# Tuning an antibody against glycerol-3-phosphate dehydrogenase

The target is a bacterial glycerol-3-phosphate dehydrogenase: MHVARIEHLLGRYGSMTSELLAIIKADSTMAEPLPGADDYLRAEVVYATTHEGALHVNDVLTRSTRISIESWDRGVAAAPVVAELMAPILGWSKAEQDAEAKQYLARVEAERLSQEQPDDASADAVRLGLDNAPKAP

The starting antibody Fv, with heavy (HC) and light (LC) chains each numbered sequentially: VH: QVQLQQSGPRLVRPSQTLSLTCAISGDSVSSTGYGWNWIRQSPSRGLEWLGYTYYKSRWNNDYAVSVKSRITVNPDTSRNQFTLQLNSVTPEDTALYYCARALGRGGLNYWGQGTLVTVSS VL: QSALTQPASVSGSPGQSITISCTGTSSSDIRYPPVSWYQQHPDKAPKVLLYYGIPDDSGVSSRFSGSKSGNTASLTISGLQAEDQADYHCSSYTSSNGVVFGGGTKLTVL

In silico complex, binder last:
């Protein structure tokens, strides 16, 4: 693992860094970065789910990490991988895994569209329809 | 719906610059979270990604290693379009060129109609 | 020299299931990044079938499904129909090469 990765974990997790390292020790692939979010490791998704109560892909990408803000694509490339990592922990079927990723992608699209709307009423309608929004392309 | 409409010359002479334009409707070129891509297709090399531009705090680019020294992809926010410039073309640059919007780094979900560009004397 | 390896062609009869493979190379590892699949009919632009491995709900048949095992992704088409005859491309990305494509697979429906 690269030294900058260790410094990243210490800065973010402090004394809980040992928990992240234990996850990586158990499965070395957990030291790999998330796609489109090179500053975040696969282990951080596992930790968010097992230790911080993440229940949805959105929780990981918007709250447990800052990927939704920091990545230029708002975490779109990472979302399917985040779902894949959460699925065995939360007991998701493949269909539930796919639905979680799609729901996140739909949320990203709805938020992007609200930023393009000419007025607040139109933007609010887009955001409020998120759970009923069309599936992401 | 998002639509991408391509324009530009179909014949370019060797050593000249190939310039293509992709006009966007139903979306903004400055929208964050999307990449604005150029891809080409030839019988010998299949589909080949050339590069993209995207907006995050400022305009950013990334280009395929094979063309990096010769390519520029530029947004034009006033016309809501983006362009490809490929310098010093050779006959090996003959291909069907596409523009495409990416959701993320590889989800090319809207494509232009394609422009067949021939590089020949 | 595609960054991702696909068979040049596959064929099947109506009603059969077929699988198209897409394997990463040393320079284009696809164990971790998402893989996308595109369908391209003659004289048309490619159209995304599986967006980051997730079925596109906007009219893509449930007959198209994707899976990945290690460094190999697979597109499975069940219940083949005549309109499935097309070229199929896989795609992914790397930090070193950007977006990469497979060489394409021509599907013939007999």
């Amino acid at each position: 693992m690269h030294v900058a990765r260790i410094e990243h974990l210490l800065g973010r997790y402090g004394s809980m860094t040992s928990e992240l390292l234990a996850i990586i020790k158990a499965d070395s692939t957990m030291a790999e970065p998330l796609p489109g979010a090179d500053d975040y490791l696969r282990a951080e998704v596992v930790y968010a789910t097992t230790h911080e109560g993440a229940l949805h892909v959105n929780d990981v990408l918007t709250r447990s990490t800052r990927i939704s803000i920091e990545s230029w694509d708002r975490g779109v490339a990472a979302a399917p991988v985040v779902a894949e990592l959460m699925a065995p922990i939360l007991g998701w079927s493949k269909a539930e895994q796919d639905a979680e990723a799609k729901q996140y992608l739909a949320r990203v699209e709805a938020e992007r569209l609200s930023q393009e709307q000419p007025d607040d009423a139109s933007a609010d309608a887009v955001r409020l329809g998120l759970d009923n929004a069309p599936k992401a392309p | 719906q998002v639509q991408l409409q391509q324009s530009g010359p179909r014949l370019v002479r060797p050593s000249q610059t190939l310039s293509l334009t992709c006009a966007i409707s139903g979306d903004s070129v400055s929208s964050t979270g999307y990449g604005w891509n150029w891809i080409r297709q030839s019988p010998s090399r299949g589909l080949e990604w050339l590069g993209y531009t995207y907006y995050k705090s400022r305009w950013n680019n990334d280009y395929a290693v094979s063309v990096k020294s010769r390519i520029t992809v530029n947004p034009d926010t006033s016309r809501n379009q983006f362009t490809l410039q490929l310098n010093s073309v050779t006959p090996e640059d003959t291909a069907l060129y596409y523009c495409a919007r990416a959701l993320g780094r590889g989800g090319l979900n809207y494509w232009g109609q394609g422009t067949l560009v021939t590089v020949s004397s | 020299q595609s960054a991702l390896t696909q068979p040049a062609s596959v064929s099947g009869s109506p009603g059969q299931s077929i699988t198209i493979s897409c394997t990463g190379t040393s320079s284009s590892d696809i164990r971790y990044p998402p893989v996308s699949w595109y369908q391209q009919h003659p004289d048309k632009a490619p159209k995304v079938l599986l967006y980051y491995g997730i079925p596109d709900d906007s009219g893509v048949s449930s007959r198209f499904s994707g899976s990945k095992s290690g460094n190999t992704a697979s597109l499975t088409i069940s219940g083949l129909q005549a309109e499935d005859q097309a070229d199929y491309h896989c795609s992914s990305y790397t930090s070193s090469n950007g977006v990469v494509f497979g060489g394409g697979t021509k599907l013939t429906v007999l």

Every structure here, and every verdict on whether a mutation helps, harms or maintains binding, is computed rather than measured.

## The heavy-chain loops

Q: What does HC G104I do in CDR-H3?

A: It is predicted to weaken binding severely. The glycine only grazes target W72, D73 and V76, and with isoleucine the antibody cannot be placed reliably on the target. There may be no room for a branched side chain. The starting design remains the parent.

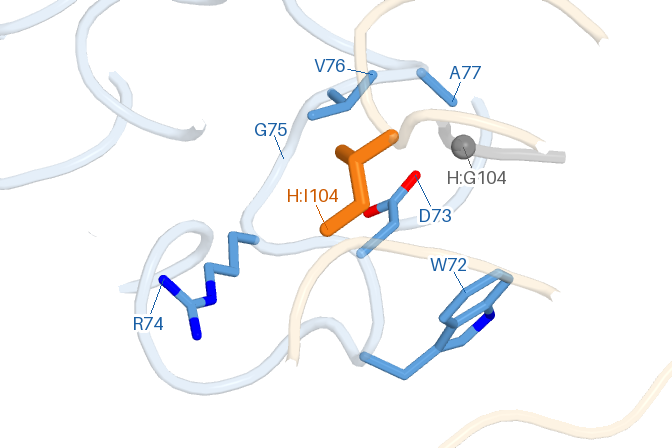
HC G104I overlaid on the parent's pose, with the old side chain gray, the new one orange, and target W72, D73 and V76 among the blue residues. Only one of the repeated predictions is pictured each time, with dashes for its possible hydrogen bonds; the description keeps to bonds found in a majority of the models.

Q: How do HC S31Q and HC G33Y fare together in CDR-H1?

A: The design scores far below the parent. HC S31 hydrogen-bonds to target R112 and E116, while HC G33 pairs backbone to backbone with target W72. The mutant has no dependable binding mode. Tyrosine could disrupt that close backbone approach, though either mutation might be responsible.

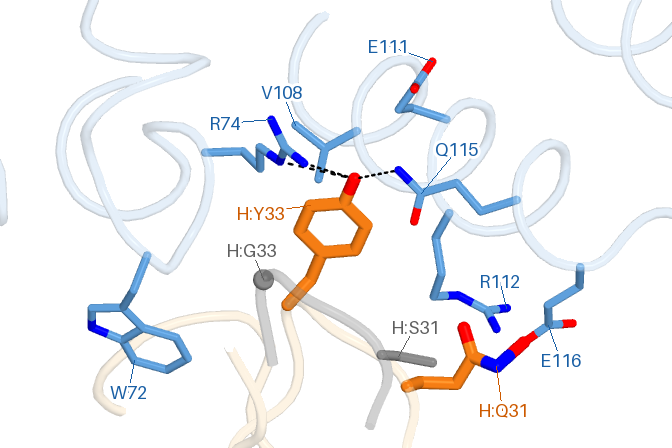
HC S31Q and HC G33Y with target W72, R74, R112 and E116.

Q: What about HC R105K in CDR-H3?

A: Predicted binding is essentially unchanged, so the parent stays. Arginine rests against target G36 and W72, and lysine keeps only W72. One long, positive side chain seems about as useful here as the other.

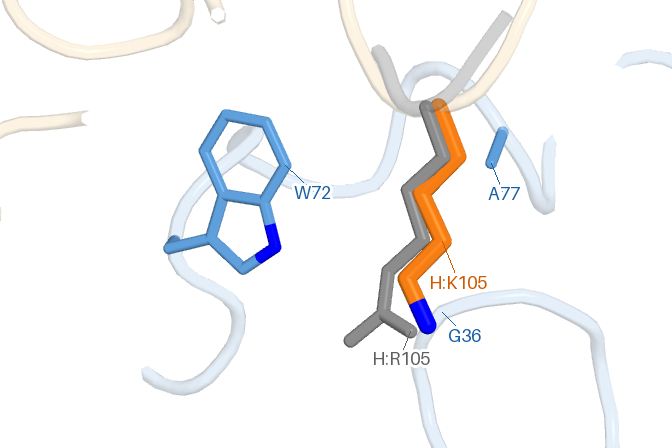
HC R105K beside target G36, W72 and A77.

Q: Back in CDR-H1, what follows from HC D27T with HC G33D?

A: The pair is expected to reduce affinity sharply. The parent has a salt bridge from HC D27 to target R112, plus the HC G33 backbone bond, whereas this design yields no credible complex. Both designs that replace this glycine do badly, hinting that its small size or flexibility matters, but neither tests it alone.

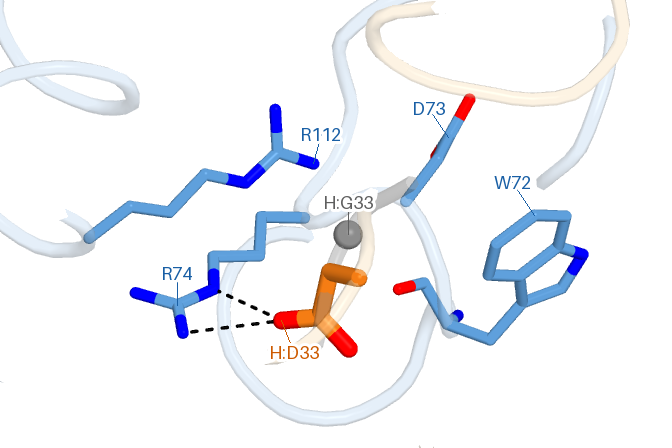
HC G33D among target W72, D73, R74 and R112.

Q: And HC D27S combined with HC Y54D in CDR-H2?

A: This design lands far below the parent, with no trustworthy pose. It removes both the charge that pairs with target R112 and the ring that lies against target W72. Aspartate is probably a poor partner for tryptophan's broad surface, although the two effects cannot be separated.

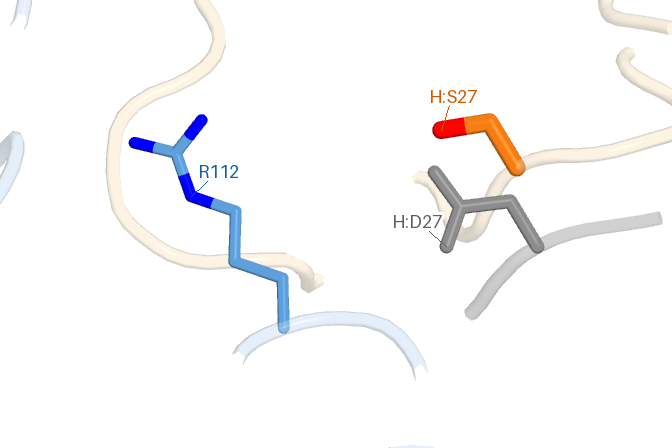
HC D27S with target R112.

Q: What happens with HC R105Y in CDR-H3?

A: It is predicted to strengthen binding, and this design becomes the parent. Tyrosine keeps arginine's contacts with target G36 and W72, adds D73 and A77, and hydrogen-bonds to W72. Elsewhere, HC K56 loses its bond to the target E70 backbone. A rigid ring with a polar tip appears to fill this spot better than flexible arginine or lysine.

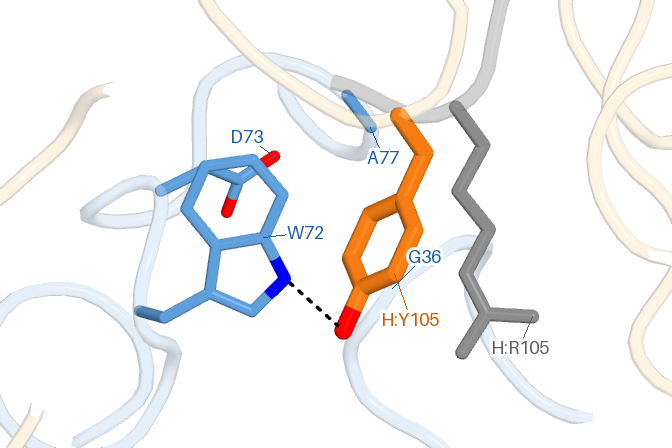
HC R105Y with target G36, W72, D73 and A77.

## CDR-H2 and the light-chain contacts

Q: How does CDR-H2 respond to HC Y54G plus HC W59F?

A: Expected affinity falls steeply, and no reliable complex emerges. In the parent, HC Y54 leans on target W72, while HC W59 has no lasting target contact. Losing the tyrosine ring is the simpler explanation, though HC W59 might support the loop's shape.

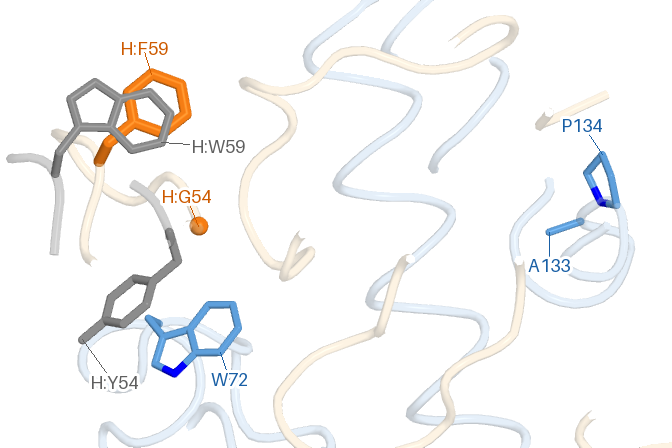
HC Y54G and HC W59F with target W72, A133 and P134.

Q: What if HC A102F in CDR-H3 accompanies LC Y52V in CDR-L2?

A: Together they are predicted to weaken binding greatly, leaving the pose uncertain. LC Y52 covers target A77 and P80, which valine may be too short to reach. HC A102 makes no consistent target contact, but phenylalanine there could crowd its own loop.

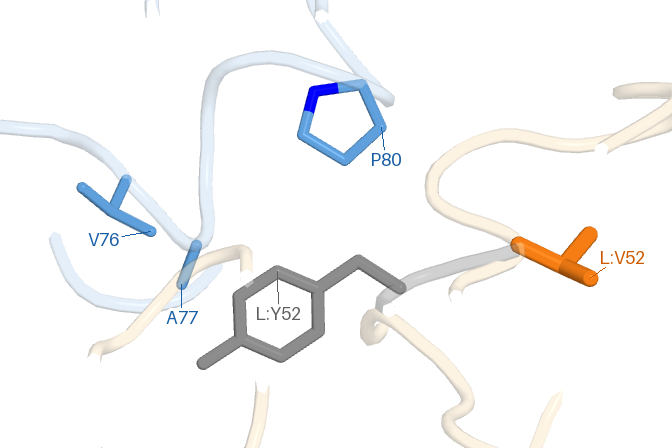
LC Y52V overlaid on the parent's pose, with target V76, A77 and P80.

Q: What does HC Y54W do on its own?

A: It scores level with the parent and is not kept. Tryptophan sits against target W72 just as tyrosine does, suggesting that either aromatic ring serves and that the hydroxyl is dispensable.

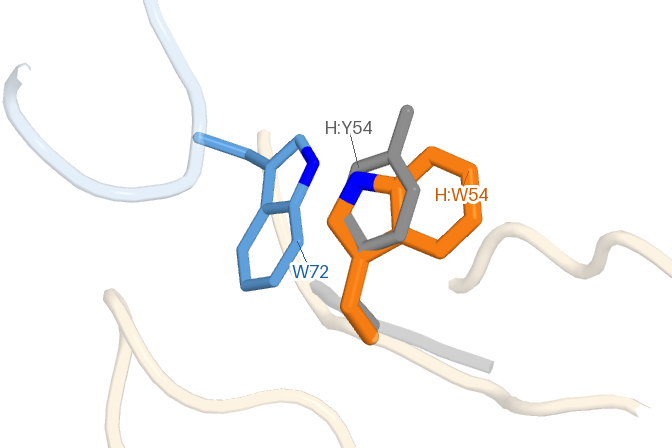
HC Y54W next to target W72.

Q: Where do HC K56Y in CDR-H2 and LC Y32F in CDR-L1 lead?

A: They are expected to enhance affinity, and both carry forward. HC Y56 retains lysine's hydrogen bond to the target I69 backbone and adds one to the E70 backbone. LC F32 touches target T29, E32 and R42, as tyrosine does, and LC I54 gains contact with target P80. This design alone cannot show which mutation helps.

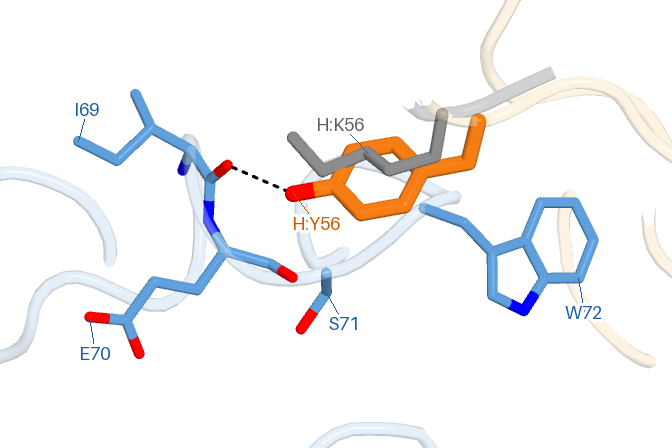
HC K56Y alongside target I69, E70, S71 and W72.

Q: What does the reversal, HC Y56K, do?

A: Predicted affinity holds about steady, and the parent keeps its tyrosine. Lysine still bonds to the target I69 backbone, while the E70 bond and the contact between LC I54 and target P80 disappear. That points to LC Y32F as the likelier source of the preceding gain, although its unchanged contacts do not explain why.

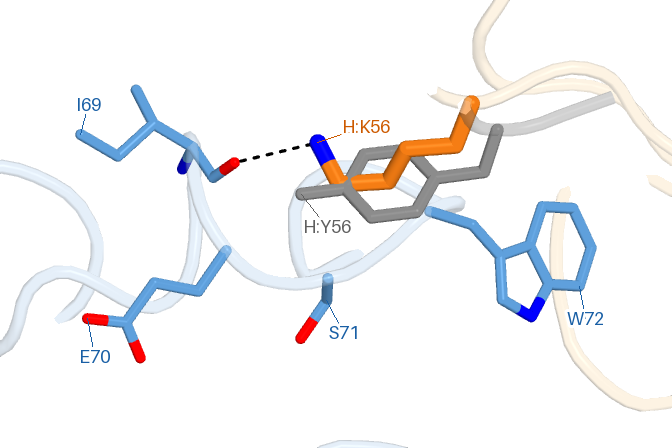
HC Y56K alongside target I69, E70, S71 and W72.

Q: How about HC G104N in CDR-H3 with LC I54R in CDR-L2?

A: The design scores far below the parent and has no well-defined pose. LC I54 nestles against target P80, A101 and K102, so arginine would bring positive charge near a lysine. Asparagine also adds bulk where HC G104 skims the target. Either could hurt, and the second fits the result for HC G104I.

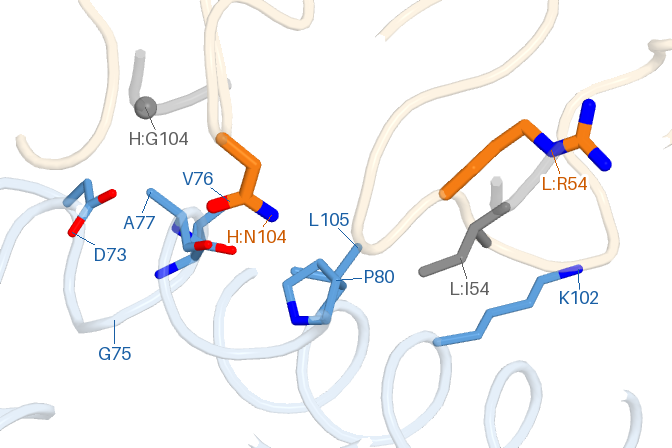
HC G104N and LC I54R overlaid on the parent's pose, with target D73, V76, P80 and K102.

Q: What comes of pairing HC Y54D with LC D57G in CDR-L2?

A: Binding is predicted to weaken drastically, with no convincing placement. The mutations remove the ring against target W72 and the salt bridge from LC D57 to target K102. Every design lacking an aromatic residue at HC 54 fares badly, though each carries a second mutation.

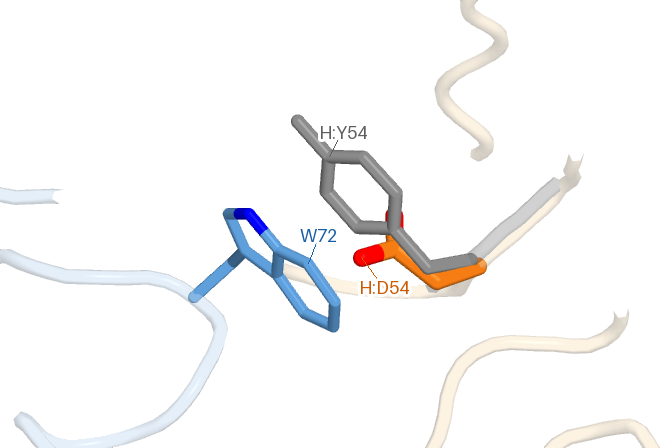
HC Y54D overlaid on the parent's pose, with target W72.

## CDR-H1, CDR-H2 and CDR-L2

Q: Does HC T32S in CDR-H1 make a difference?

A: It is expected to preserve affinity, and the parent stands. Serine hydrogen-bonds to target R74 as threonine does, so the extra methyl group seems unimportant. Meanwhile, LC I54 trades contact with target P80 for D98.

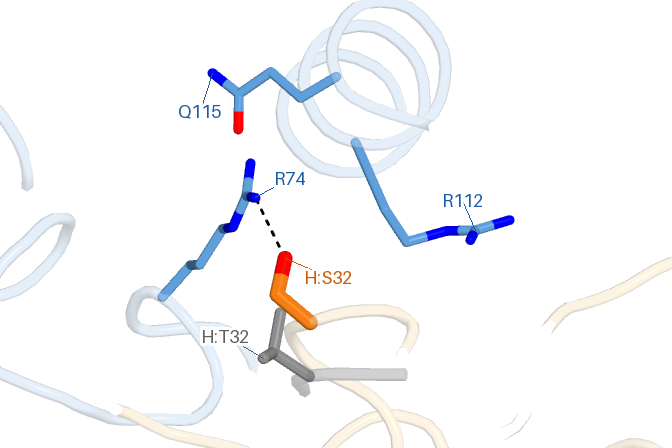
HC T32S with target R74, R112 and Q115.

Q: What happens when HC S31V in CDR-H1 joins HC Y54W?

A: This design scores above the parent and replaces it. Valine gives up serine's hydrogen bond to target R112 but lies against both R112 and E116, while HC W54 stays on target W72.

The surrounding bonds rearrange. Target R112 gains hydrogen bonds to the backbones of HC G33 and HC L103, and loses its salt bridge to HC D27 and its hydrogen bond to HC Y34. The bond from HC T32 to target R74 also goes. Since HC Y54W alone is neutral in an earlier parent, valine may be helping by covering the nonpolar stems of the charged target residues, but the gain could need both mutations.

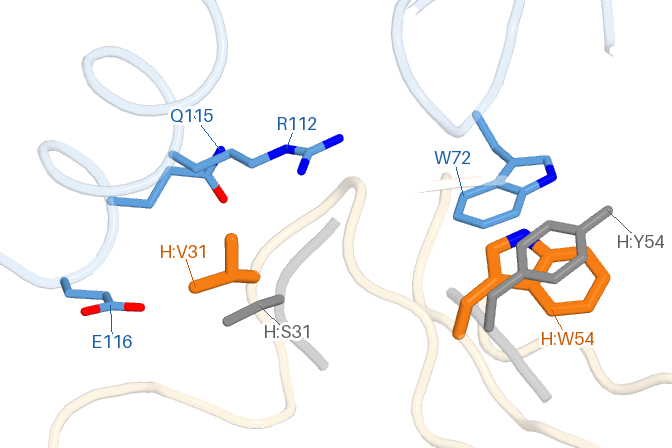
HC S31V and HC Y54W with target W72, R112, Q115 and E116.

Q: How does HC Y56K fare together with LC D57E?

A: The pair is predicted to strengthen binding, and both are kept. Lysine maintains the bond to the target I69 backbone and extends its contact from W72 to E70 and S71. LC D57 by now only brushes target K102, and glutamate finds no steady partner. Elsewhere, HC Y52 gains a hydrogen bond to target W72, and HC L103 settles against target V76. These shifts may contribute, but HC Y56K alone is neutral earlier, and the contacts do not reveal which mutation matters.

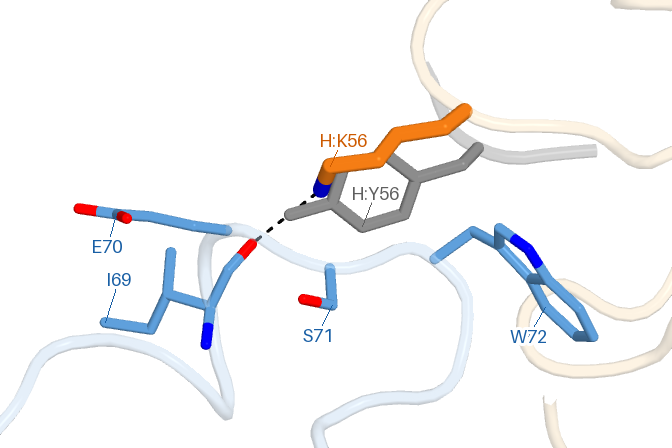
HC Y56K with target I69, E70, S71 and W72, the parent overlaid on the new pose.

## The whole interface

That design is the best overall, scoring far above the start with a confidently predicted interface. It carries HC S31V, HC Y54W, HC R105Y, LC Y32F and LC D57E, with HC 56 back at its original lysine.

Its sequence is: VH: QVQLQQSGPRLVRPSQTLSLTCAISGDSVSVTGYGWNWIRQSPSRGLEWLGYTWYKSRWNNDYAVSVKSRITVNPDTSRNQFTLQLNSVTPEDTALYYCARALGYGGLNYWGQGTLVTVSS VL: QSALTQPASVSGSPGQSITISCTGTSSSDIRFPPVSWYQQHPDKAPKVLLYYGIPDESGVSSRFSGSKSGNTASLTISGLQAEDQADYHCSSYTSSNGVVFGGGTKLTVL

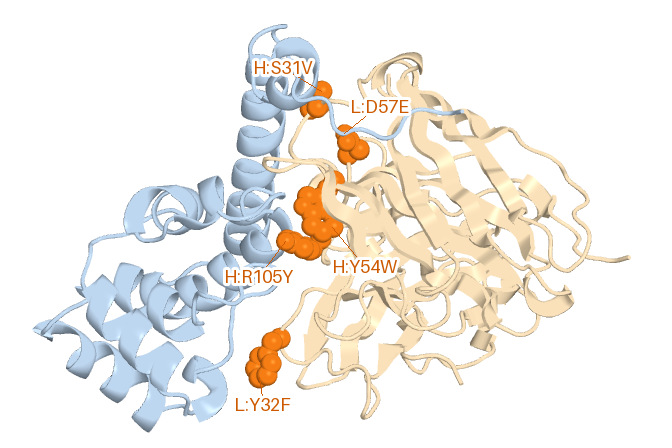
The final complex, with the target pale blue, the antibody pale orange and side chains that differ from the start as orange spheres.

The predictions favor surrounding target W72 with aromatic side chains: tyrosine at HC 52, tyrosine or tryptophan at HC 54, and tyrosine at HC 105, the only gain from a lone mutation. Lysine or tyrosine at HC 56 can bond to the nearby target backbone.

They also favor mostly nonpolar contacts along the target's helices. HC V31 and HC Y34 meet target R112, HC L103 and LC Y52 meet target V76, LC I54 meets target K102, and LC F32 covers target T29 and R42. Serine or threonine at HC 32 suits target R74. The starting salt bridges appear dispensable, since neither survives.

The predictions argue against enlarging HC G104. On the less certain evidence of paired mutations, they also discourage replacing HC G33, removing the ring at HC 54 or LC 52, and putting a positive charge at LC 54.